Researcher: The target is an Asp23/Gls24 family envelope stress response protein from Micromonospora: MTGTLQRRGTSAQDRPVAPARPWTEEWLARLAADAARLTPAVSGPTAAVRVAGQAARIDLDLAVNYGTHLPTLAAAVRRRVTARIEAHTGLTVESVTVTVVDMLLPADPPTAGGDRPRGGGIPAAGG

The starting antibody Fv, numbered sequentially along each chain, is: VH: QVQLVQSGAEVKKPGASVKVSCKGSGYTFFHRYLHWVRQAPGQRLEWIGEIVAALGETKYNQKFKGRVTLTVDISASTAYMELSSLRSEDTAVYYCARYIYLSPNPEEIWGQGTLVTVSS VL: DVVMTQSPLSLPVTPGEPASISCRSSQSLDDIDGLLVLNWYLQKPGQSPQLLIYGVSERFSGVPDRFSGSGSGTDFTLKISRVEAEDVGVYYCMQLSLGSSTFGQGTKVEIK

Predicted structure:
């Protein structure tokens, strides 16, 4: 059973060829932000990812809807981001730090047939 | 050496349900996507869905929406695919598979397959 | 839904000669949000599928260098520079994105 262990011989004169990293930290940051966006009530996530060896540390900034219970939201975001980064990359996520940078008030819904949140004929919160 | 070991072949009548198991080994079983794929005799491979084991979150091929449920029993290191309202067209070999392509060391592991026969 | 269409569906080959398999997607894979990879698989009779190529052009560990993949947008190709007897089976292309995966119909390669 040798299909999963496919080592080429390494000559004494050649450096071992390390596998190229198929991702950049910037690409991982987009993946982390996309994962965070799957969490209800999260808006505008941005991420930074740092990788050392097989470990990743993730910093997330995001906005949430007003009235959101922040400890519950942050735990859900951390769990989802961790699981999805690890599942796609095989890295170990050591930390996900979540910073809430804004709390958004609900936007007024447009009136029936309204094309704009703010316009001459429809109620809007302002805008 | 990671393996995915599936439950044995099943014979079902139309309208019944089937639950195929896929047992993983090692700690990393929970930190991967697990995919389910089937192949009817003489037909193409067909993706059924995926589950993120650590989250229990799923996505399904629309063709199977409403009939398929993917679950994981973390304590048993076992994933399940349940397909309900079986039809003769569901006769196929069902595979679980785990793969990672966004790693310097890509990983590709398939279970051995489970034949499900639906005979009317 | 992304439809993957392979051609040819049957490919008789002579050992030592080249072979080429085309895979076409119903929409540009450059435009799919959350696209992860475009892969090629070989399924030998009675076996589970085996990964050959991932990420359009990257050979999986242990895959001989006679296999190569290329393409972009909607058009993708698997080439076998010199077919060997052990290369018989059904070849599938697959797109994998976040939340979906789609296989082509398969190309049956047989020695002729």
């Amino acid at each position: 059973m040798t299909g999963t262990l496919q080592r080429r011989g390494t000559s004494a004169q050649d450096r071992p060829v390390a596998p190229a990293r198929p991702w950049t930290e910037e690409w991982l940051a987009r993946l982390a932000a996309d994962a965070a966006r799957l969490t209800p009530a999260v808006s505008g996530p941005t991420a930074a990812v740092r990788v050392a060896g097989q470990a990743a540390r993730i910093d997330l900034d995001l906005a949430v809807n007003y009235g959101t219970h922040l400890p519950t939201l942050a735990a859900a975001v951390r769990r989802r981001v961790t699981a999805r980064i690890e599942a796609h990359t095989g890295l170990t996520v050591e930390s996900v730090t979540v910073t809430v940078v804004d709390m958004l008030l609900p936007a007024d819904p447009p009136t029936a047939g309204g094309d704009r949140p703010r316009g001459g004929g429809i109620p809007a919160a302002g805008g | 050496q990671v393996q995915l070991v599936q439950s044995g072949a099943e014979v079902k009548k139309p309208g019944a349900s089937v639950k195929v198991s896929c047992k993983g080994s090692g700690y990393t079983f929970f930190h991967r996507y697990l995919h389910w794929v089937r192949q009817a005799p003489g037909q193409r491979l067909e993706w059924i869905g995926e589950i993120v084991a650590a989250l229990g979150e799923t996505k399904y091929n629309q063709k199977f929406k409403g009939r398929v449920t993917l679950t994981v029993d973390i304590s048993a290191s076992t994933a399940y695919m349940e397909l309900s309202s079986l039809r003769s067209e569901d006769t196929a070999v069902y595979y679980c598979a785990r793969y990672i392509y966004l790693s310097p060391n890509p990983e590709e592991i398939w279970g051995q397959g489970t034949l499900v026969t639906v005979s009317s | 839904d992304v439809v993957m269409t392979q051609s040819p569906l049957s490919l008789p080959v002579t050992p030592g000669e080249p072979a080429s398999i085309s895979c076409r997607s119903s929409q540009s894979l450059d435009d799919i949000d959350g696209l992860l990879v475009l892969n090629w698989y070989l399924q030998k009779p009675g076996q589970s599928p085996q990964l050959l190529i991932y990420g359009v052009s990257e050979r999986f560990s242990g895959v001989p260098d006679r296999f190569s993949g290329s393409g972009s947008g909607t058009d993708f190709t698997l080439k076998i520079s010199r077919v060997e007897a052990e290369d018989v089976g059904v070849y599938y292309c697959m797109q994998l994105s976040l939340g979906s995966s789609t296989f082509g119909q398969g190309t049956k390669v047989e020695i002729k």

Modeller: The structures and binding effects here, however plausible, are computed rather than measured.

Researcher: The first step makes heavy L55Q and P104Y. Leu55 rests against target Arg79, Arg80 and Ala83, while Pro104 grazes target Ala20 and Pro22. Would the antibody hold on more firmly?

Modeller: No, far less firmly, by prediction. No reliable bound arrangement emerges, so contacts cannot explain the loss. The starting design remains our reference.

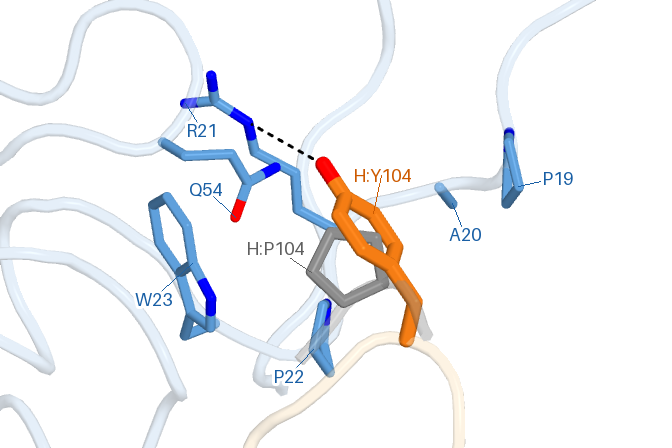
Heavy P104Y, old side chain gray and new orange, with target residues including Ala20, Pro22 and Trp23 in blue. Here and below, any dashes link polar atoms that lie close in one sampled model; the discussion ignores those that don't recur across predictions.

Researcher: Heavy His31 hydrogen-bonds to target Glu86, and light Leu36 brushes target His88. With heavy H31K and light L36T, is the complex more or less stable?

Modeller: More stable in the model, and this becomes the reference. Heavy Lys31 forms a salt bridge with target Glu86, while light Thr36 has no lasting contact. The antibody shifts: heavy Val52 meets target Arg84, and heavy Ser103 and light Gly34 hydrogen-bond to target Thr89 and Arg30 respectively, though heavy Leu102 loses target Trp23 and His88. The charge pair plausibly helps, but either mutation could contribute.

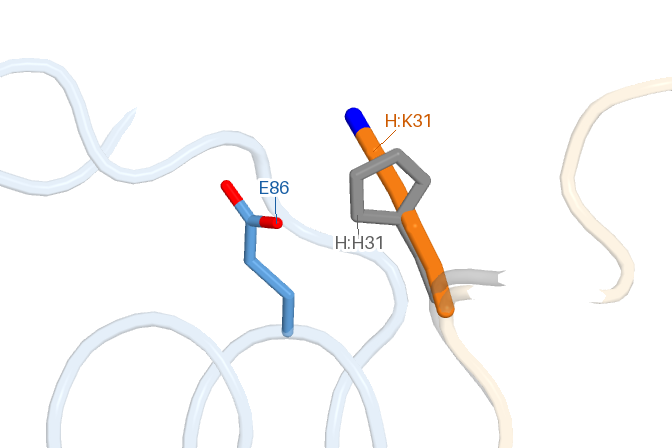
Heavy H31K beside target Glu86.

Researcher: Next come heavy F29I and Y33V with light F60A. Neither phenylalanine has a steady contact, but heavy Tyr33 lies against target Arg84, Ala87 and His88, hydrogen-bonding to the arginine and histidine. Would these strengthen the grip?

Modeller: No, predicted binding stays roughly where it was, and the reference stands. Heavy Val33 keeps target Ala87 and His88 without the hydrogen bonds, and a shift removes some contacts elsewhere. The tyrosine's bonds therefore seem dispensable.

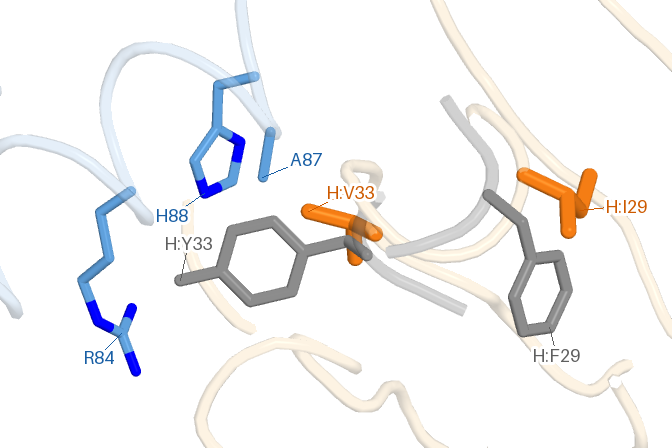
Heavy Y33V and F29I with target Arg84, Ala87 and His88.

Researcher: Heavy Tyr33 still has those contacts, then, and heavy Ile100 sits against target His88 and Thr89. Can heavy Y33S with I100L be regarded as beneficial?

Modeller: Yes, the pair is predicted to be beneficial, and both enter the reference. Heavy Ser33 only skims target Ala87 and His88, heavy Leu100 extends its contacts to target Gly90, and heavy Glu50 gains a hydrogen bond to target His88. Leucine branches farther from the backbone than isoleucine, which may suit the end of this target helix.

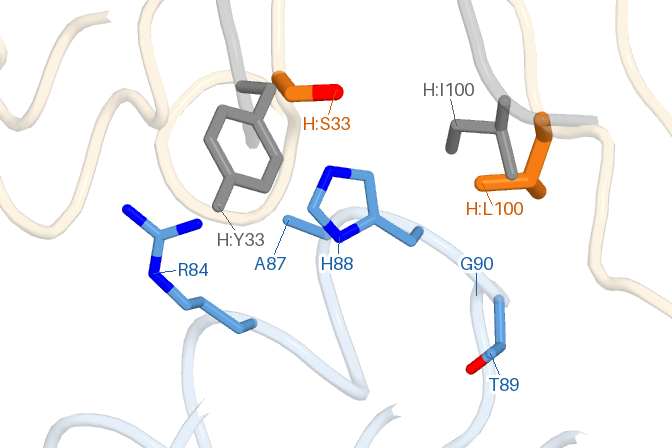
Heavy I100L and Y33S with target Arg84, Ala87, His88, Thr89 and Gly90.

Researcher: Heavy Leu55 leans on target Arg79, Arg80 and Ala83, and light Leu98 on target Leu31 and Asp34. Tighter or looser after heavy L55Y and light L98G?

Modeller: Much looser, as computed, so neither is kept. The model finds no trustworthy placement. Tyrosine may crowd the helix and glycine removes a nonpolar side chain, but no contacts confirm either explanation.

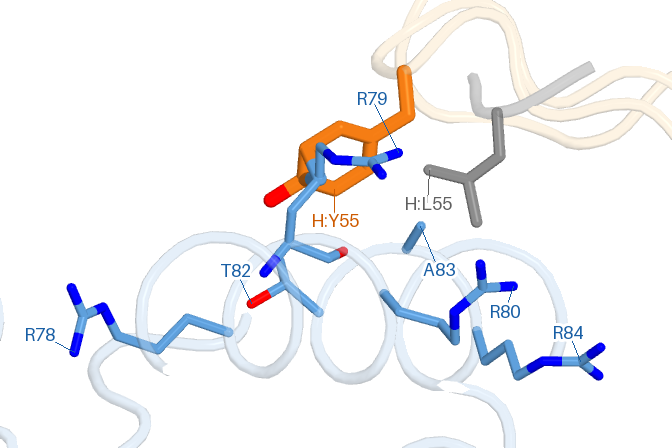
Heavy L55Y with target residues including Arg79, Arg80 and Ala83.

Researcher: Heavy Ser33 skims target Ala87 and His88, and heavy Lys59 has no steady partner. Are heavy S33W and K59Y favourable or unfavourable?

Modeller: Strongly unfavourable in the prediction, leaving the reference unchanged. Heavy Trp33 covers both residues and hydrogen-bonds to target His88, while heavy Tyr59 bonds to target Arg84. But the antibody moves, separating heavy Glu50 from target His88, light Leu35 from target Arg30, and light Leu98 from target Leu31. Accommodating the rings may cost more than their bonds return.

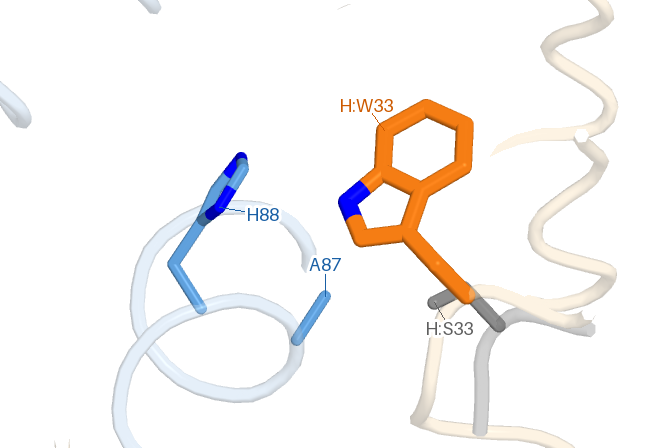
Heavy S33W with target Ala87 and His88, the old binder overlaid on the new pose.

Researcher: Heavy Leu102 and light Leu35 both contact target Trp27 and Leu31, and the light residue also reaches target Arg30. Would heavy L102T with light L35M give a firmer hold?

Modeller: No, a weaker one is expected, and the reference stays. Light Met35 keeps the same partners, but heavy Thr102 moves to target Thr89, and a shift brings heavy Lys59 near target Arg84. Lost hydrophobic contact and repulsion between positive charges are plausible costs.

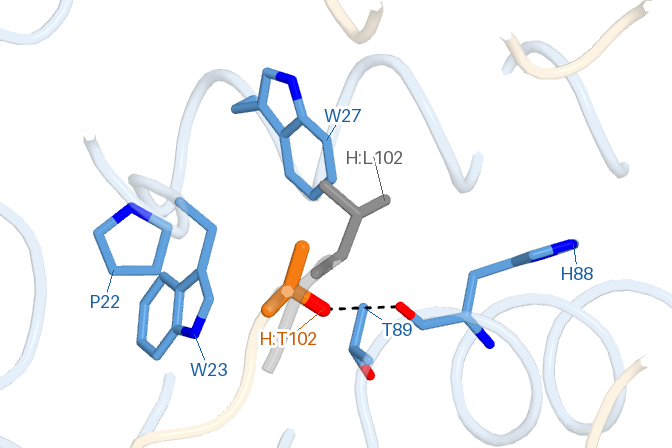
Heavy L102T with target residues including Trp27 and Thr89, the old binder overlaid on the new pose.

Researcher: Heavy Arg32 grazes target Ala87, heavy Glu50 hydrogen-bonds to target His88, and heavy Glu57 forms salt bridges with target Arg80 and Arg84. Would heavy R32E, E50P and E57D make the complex more or less stable?

Modeller: Far less stable, by prediction, so all are dropped. Without a dependable structure the cause is uncertain. Proline might distort the backbone, or the shorter aspartate might fall short of the arginines.

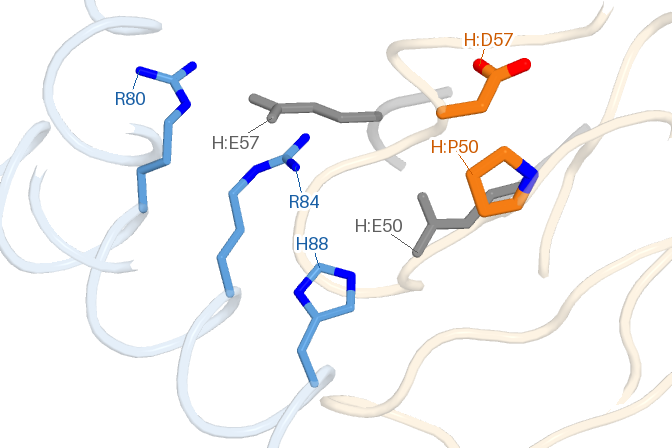
Heavy E50P and E57D with target Arg80, Arg84 and His88, the variant overlaid on the earlier pose.

Researcher: Consider heavy S33I with light E58N and R59I. Heavy Ser33 skims target Ala87 and His88, light Glu58 brushes target Pro19, and light Arg59 has no lasting contact. Would these strengthen the grip?

Modeller: Yes, they strengthen modelled binding and give a new reference. Heavy Ile33 settles against target Ala87 and His88, while neither light position engages steadily. The accompanying shift costs the heavy Glu50 hydrogen bond, along with contacts of heavy Pro104 to target Trp23 and light Leu35 to target Arg30. A medium nonpolar side chain probably fills the space better than serine, although the light mutations may share the credit.

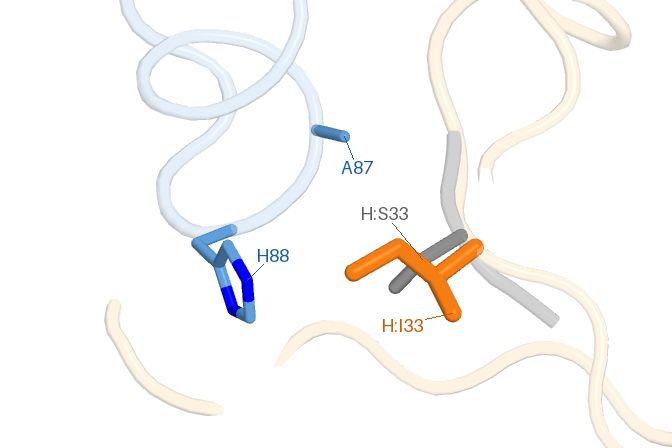
Heavy S33I with target Ala87 and His88.

Researcher: Heavy Ile33 now sits there, heavy Glu57 pairs with target Arg80 and Arg84, and light Leu35 meets target Trp27 and Leu31. Are heavy I33Q and E57Y with light L35M beneficial?

Modeller: No, they are predicted to be highly detrimental, and we keep the reference. No convincing complex emerges to inspect. Removing the negative charge facing the two arginines is one possible cause.

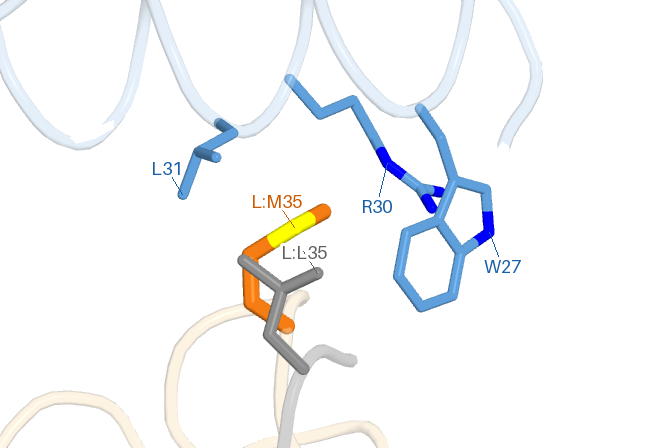
Light L35M with target Trp27, Arg30 and Leu31.

Researcher: Heavy Leu100 spans target His88, Thr89 and Gly90, whereas light Ile59 and Phe60 have no steady partners. Tighter or looser after heavy L100I with light I59R and F60A?

Modeller: Looser in the model, so none carries forward. Heavy Ile100 retains only target Thr89, and the light positions remain disengaged. A shift gives heavy Leu102 a backbone hydrogen bond with target His88, apparently too little to replace the lost packing.

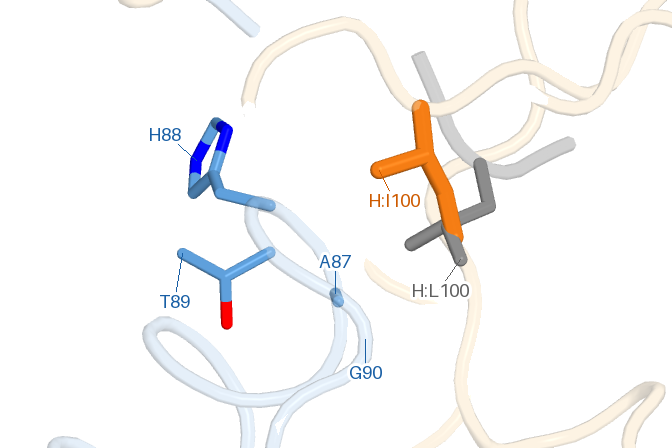
Heavy L100I with target Ala87, His88, Thr89 and Gly90.

Researcher: Take heavy L100I, replacing that same leucine, with heavy Y99E, where the tyrosine makes no lasting target contact. Favourable or unfavourable?

Modeller: Very unfavourable, as computed, and the reference holds. The antibody shifts, heavy Ile100 again reaches only target Thr89, and heavy Glu99 finds no partner. Contacts do not explain the larger loss, though the tyrosine may support the heavy CDR3 loop from within.

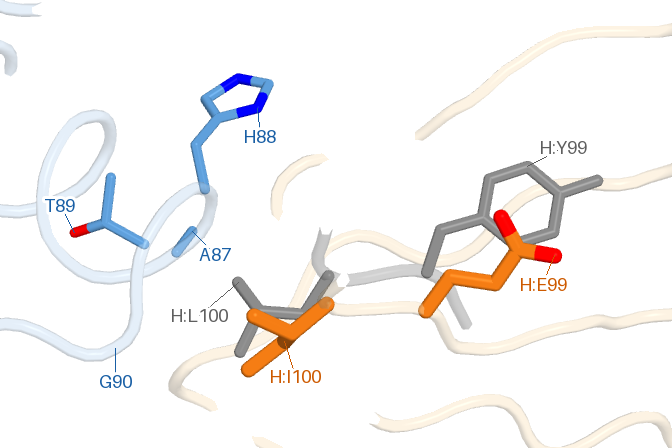
Heavy L100I and Y99E with target Ala87 through Gly90, the old binder overlaid on the new pose.

Researcher: In heavy CDR2, Val52 just reaches target Arg84, and heavy Ala54 just reaches target Ala83. Would heavy V52K and A54Y make the antibody hold more firmly?

Modeller: No, much less firmly, the prediction says, and both are set aside. There is no credible placement to interpret. A positive charge beside arginine and a large ring close to the helix are both suspects.

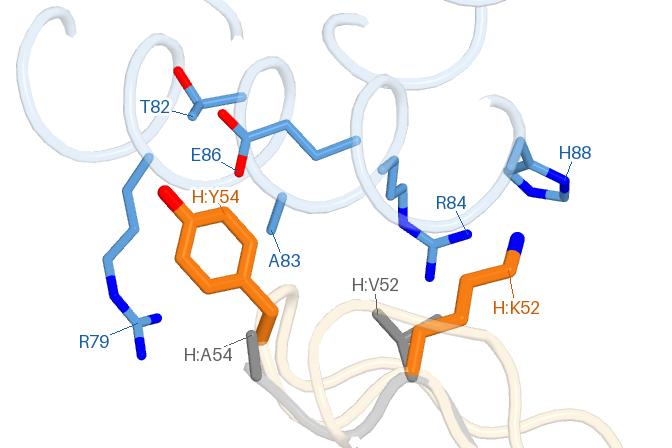
Heavy A54Y and V52K with target residues including Ala83 and Arg84, the variant overlaid on the earlier pose.

Researcher: Heavy Val52 grazes target Arg84, heavy Leu55 covers target Arg79, Arg80, Ala83 and Arg84, and light Gly34 brushes target Trp27 and Arg30. Is the complex more or less stable with heavy V52L and L55F plus light G34E?

Modeller: Much less stable in the model, so the reference is unchanged. In the shifted complex, light Glu34 hydrogen-bonds to target Trp27 and forms a salt bridge with target Arg30. Heavy Leu52 takes over target Ala83 and Arg84, which heavy Phe55 no longer covers. The ring may fit the helix poorly, but these contacts do not readily explain so large a drop.

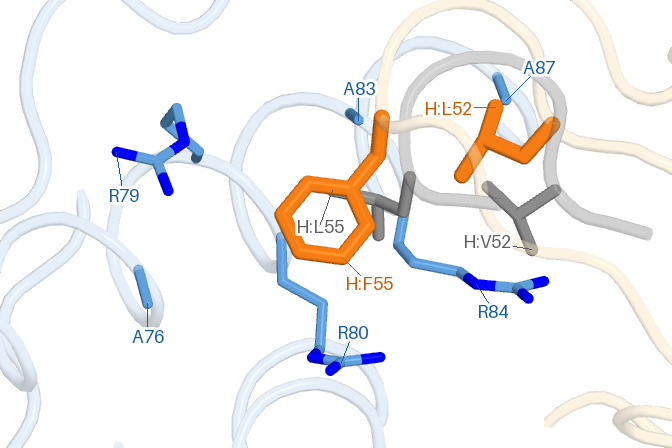
Heavy L55F and V52L with target residues including Arg79, Arg80, Ala83 and Arg84.

Researcher: Light Asp33 has a glancing contact with target Arg30, and light Leu98 rests on target Leu31. Would light D33E and L98Q strengthen the grip?

Modeller: No, computed binding stays about level, and neither is adopted. The antibody shifts and neither new side chain keeps a steady contact, suggesting the old contacts contribute little.

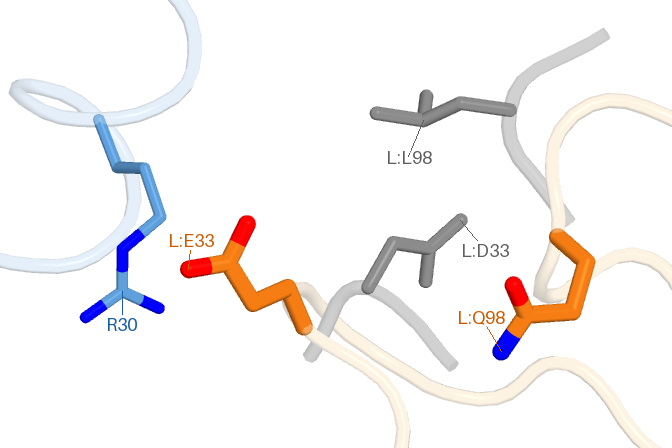
Light L98Q and D33E with target Arg30, the old binder overlaid on the new pose.

Researcher: Starting from those same contacts, with light Gly34 brushing target Trp27 and Arg30, can light D33E, G34V and L98E be regarded as beneficial?

Modeller: No, they look inconsequential in the prediction, and the reference stays. Light Glu33 grazes target Gly3, light Val34 lies against target Trp27 and Arg30, and light Glu98 forms a salt bridge with target Arg84. As the antibody moves, light Leu35 trades target Trp27 for His88. Gains and losses may cancel.

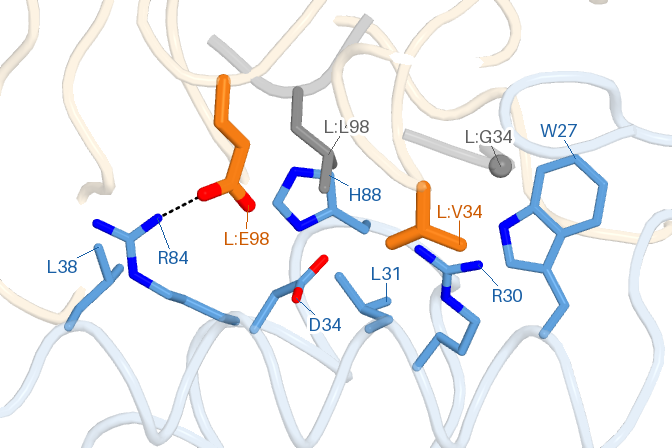
Light G34V and L98E with target residues including Trp27, Arg30, Leu31 and Arg84.

Researcher: Heavy Leu55 covers target Ala83 and the nearby arginines, heavy Leu100 spans target His88 through Gly90, and heavy Ser103 skims target Pro22 and Thr89. Are heavy L55E, L100N and S103F favourable or unfavourable?

Modeller: Strongly unfavourable, as modelled, so none is kept. Heavy Glu55 touches target Arg80 and Ala83 without a salt bridge, and heavy Asn100 disengages while heavy Phe103 takes its patch. The shift also puts heavy Lys59 near target Arg84. The phenylalanine apparently cannot compensate for two leucines turning polar.

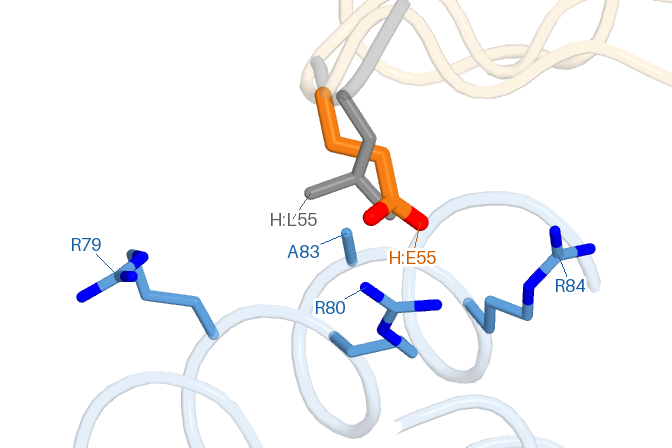
Heavy L55E with target Arg79, Arg80, Ala83 and Arg84.

Researcher: Which design ranks highest overall?

Modeller: The reference from step nine, carrying heavy H31K, Y33I and I100L with light L36T, E58N and R59I. It is predicted to bind far better than the start, with a confidently modelled interface. Its sequence is: VH: QVQLVQSGAEVKKPGASVKVSCKGSGYTFFKRILHWVRQAPGQRLEWIGEIVAALGETKYNQKFKGRVTLTVDISASTAYMELSSLRSEDTAVYYCARYLYLSPNPEEIWGQGTLVTVSS VL: DVVMTQSPLSLPVTPGEPASISCRSSQSLDDIDGLTVLNWYLQKPGQSPQLLIYGVSNIFSGVPDRFSGSGSGTDFTLKISRVEAEDVGVYYCMQLSLGSSTFGQGTKVEIK

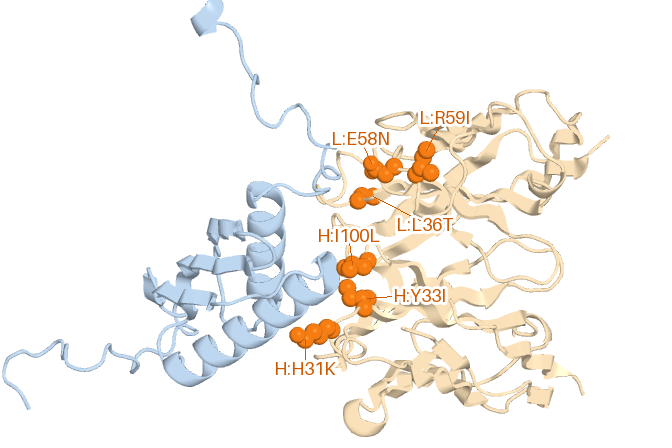
The final complex, target pale blue and antibody pale orange, with side chains that differ from the start as orange spheres.

Researcher: What does this target want from a binder?

Modeller: The predictions favour medium aliphatic side chains along the target helix from Arg79 to Thr89. Heavy Leu55 covers target Ala83 and the neighbouring arginines, heavy Ile33 meets target Ala87 and His88, and heavy Leu100 reaches target His88 through Gly90. Heavy Glu57 supplies a negative charge for target Arg80 and Arg84. Heavy Lys31 arrives in an improving step, though its salt bridge is not among the final main contacts. Alongside, heavy Leu102 touches target His88 and bonds through its backbone to target Trp23, while light Leu35 offers a nonpolar surface to target Trp27 and Leu31. Light Leu98 also meets target Leu31 but appears replaceable.

Every step that replaces heavy Leu55, Glu57 or Leu100 lowers predicted binding, although always alongside other mutations. The predictions also argue against adding aromatic bulk to heavy CDR2 or placing positive charge near target Arg84, and they give no reason to trade well-fitted packing for extra hydrogen bonds.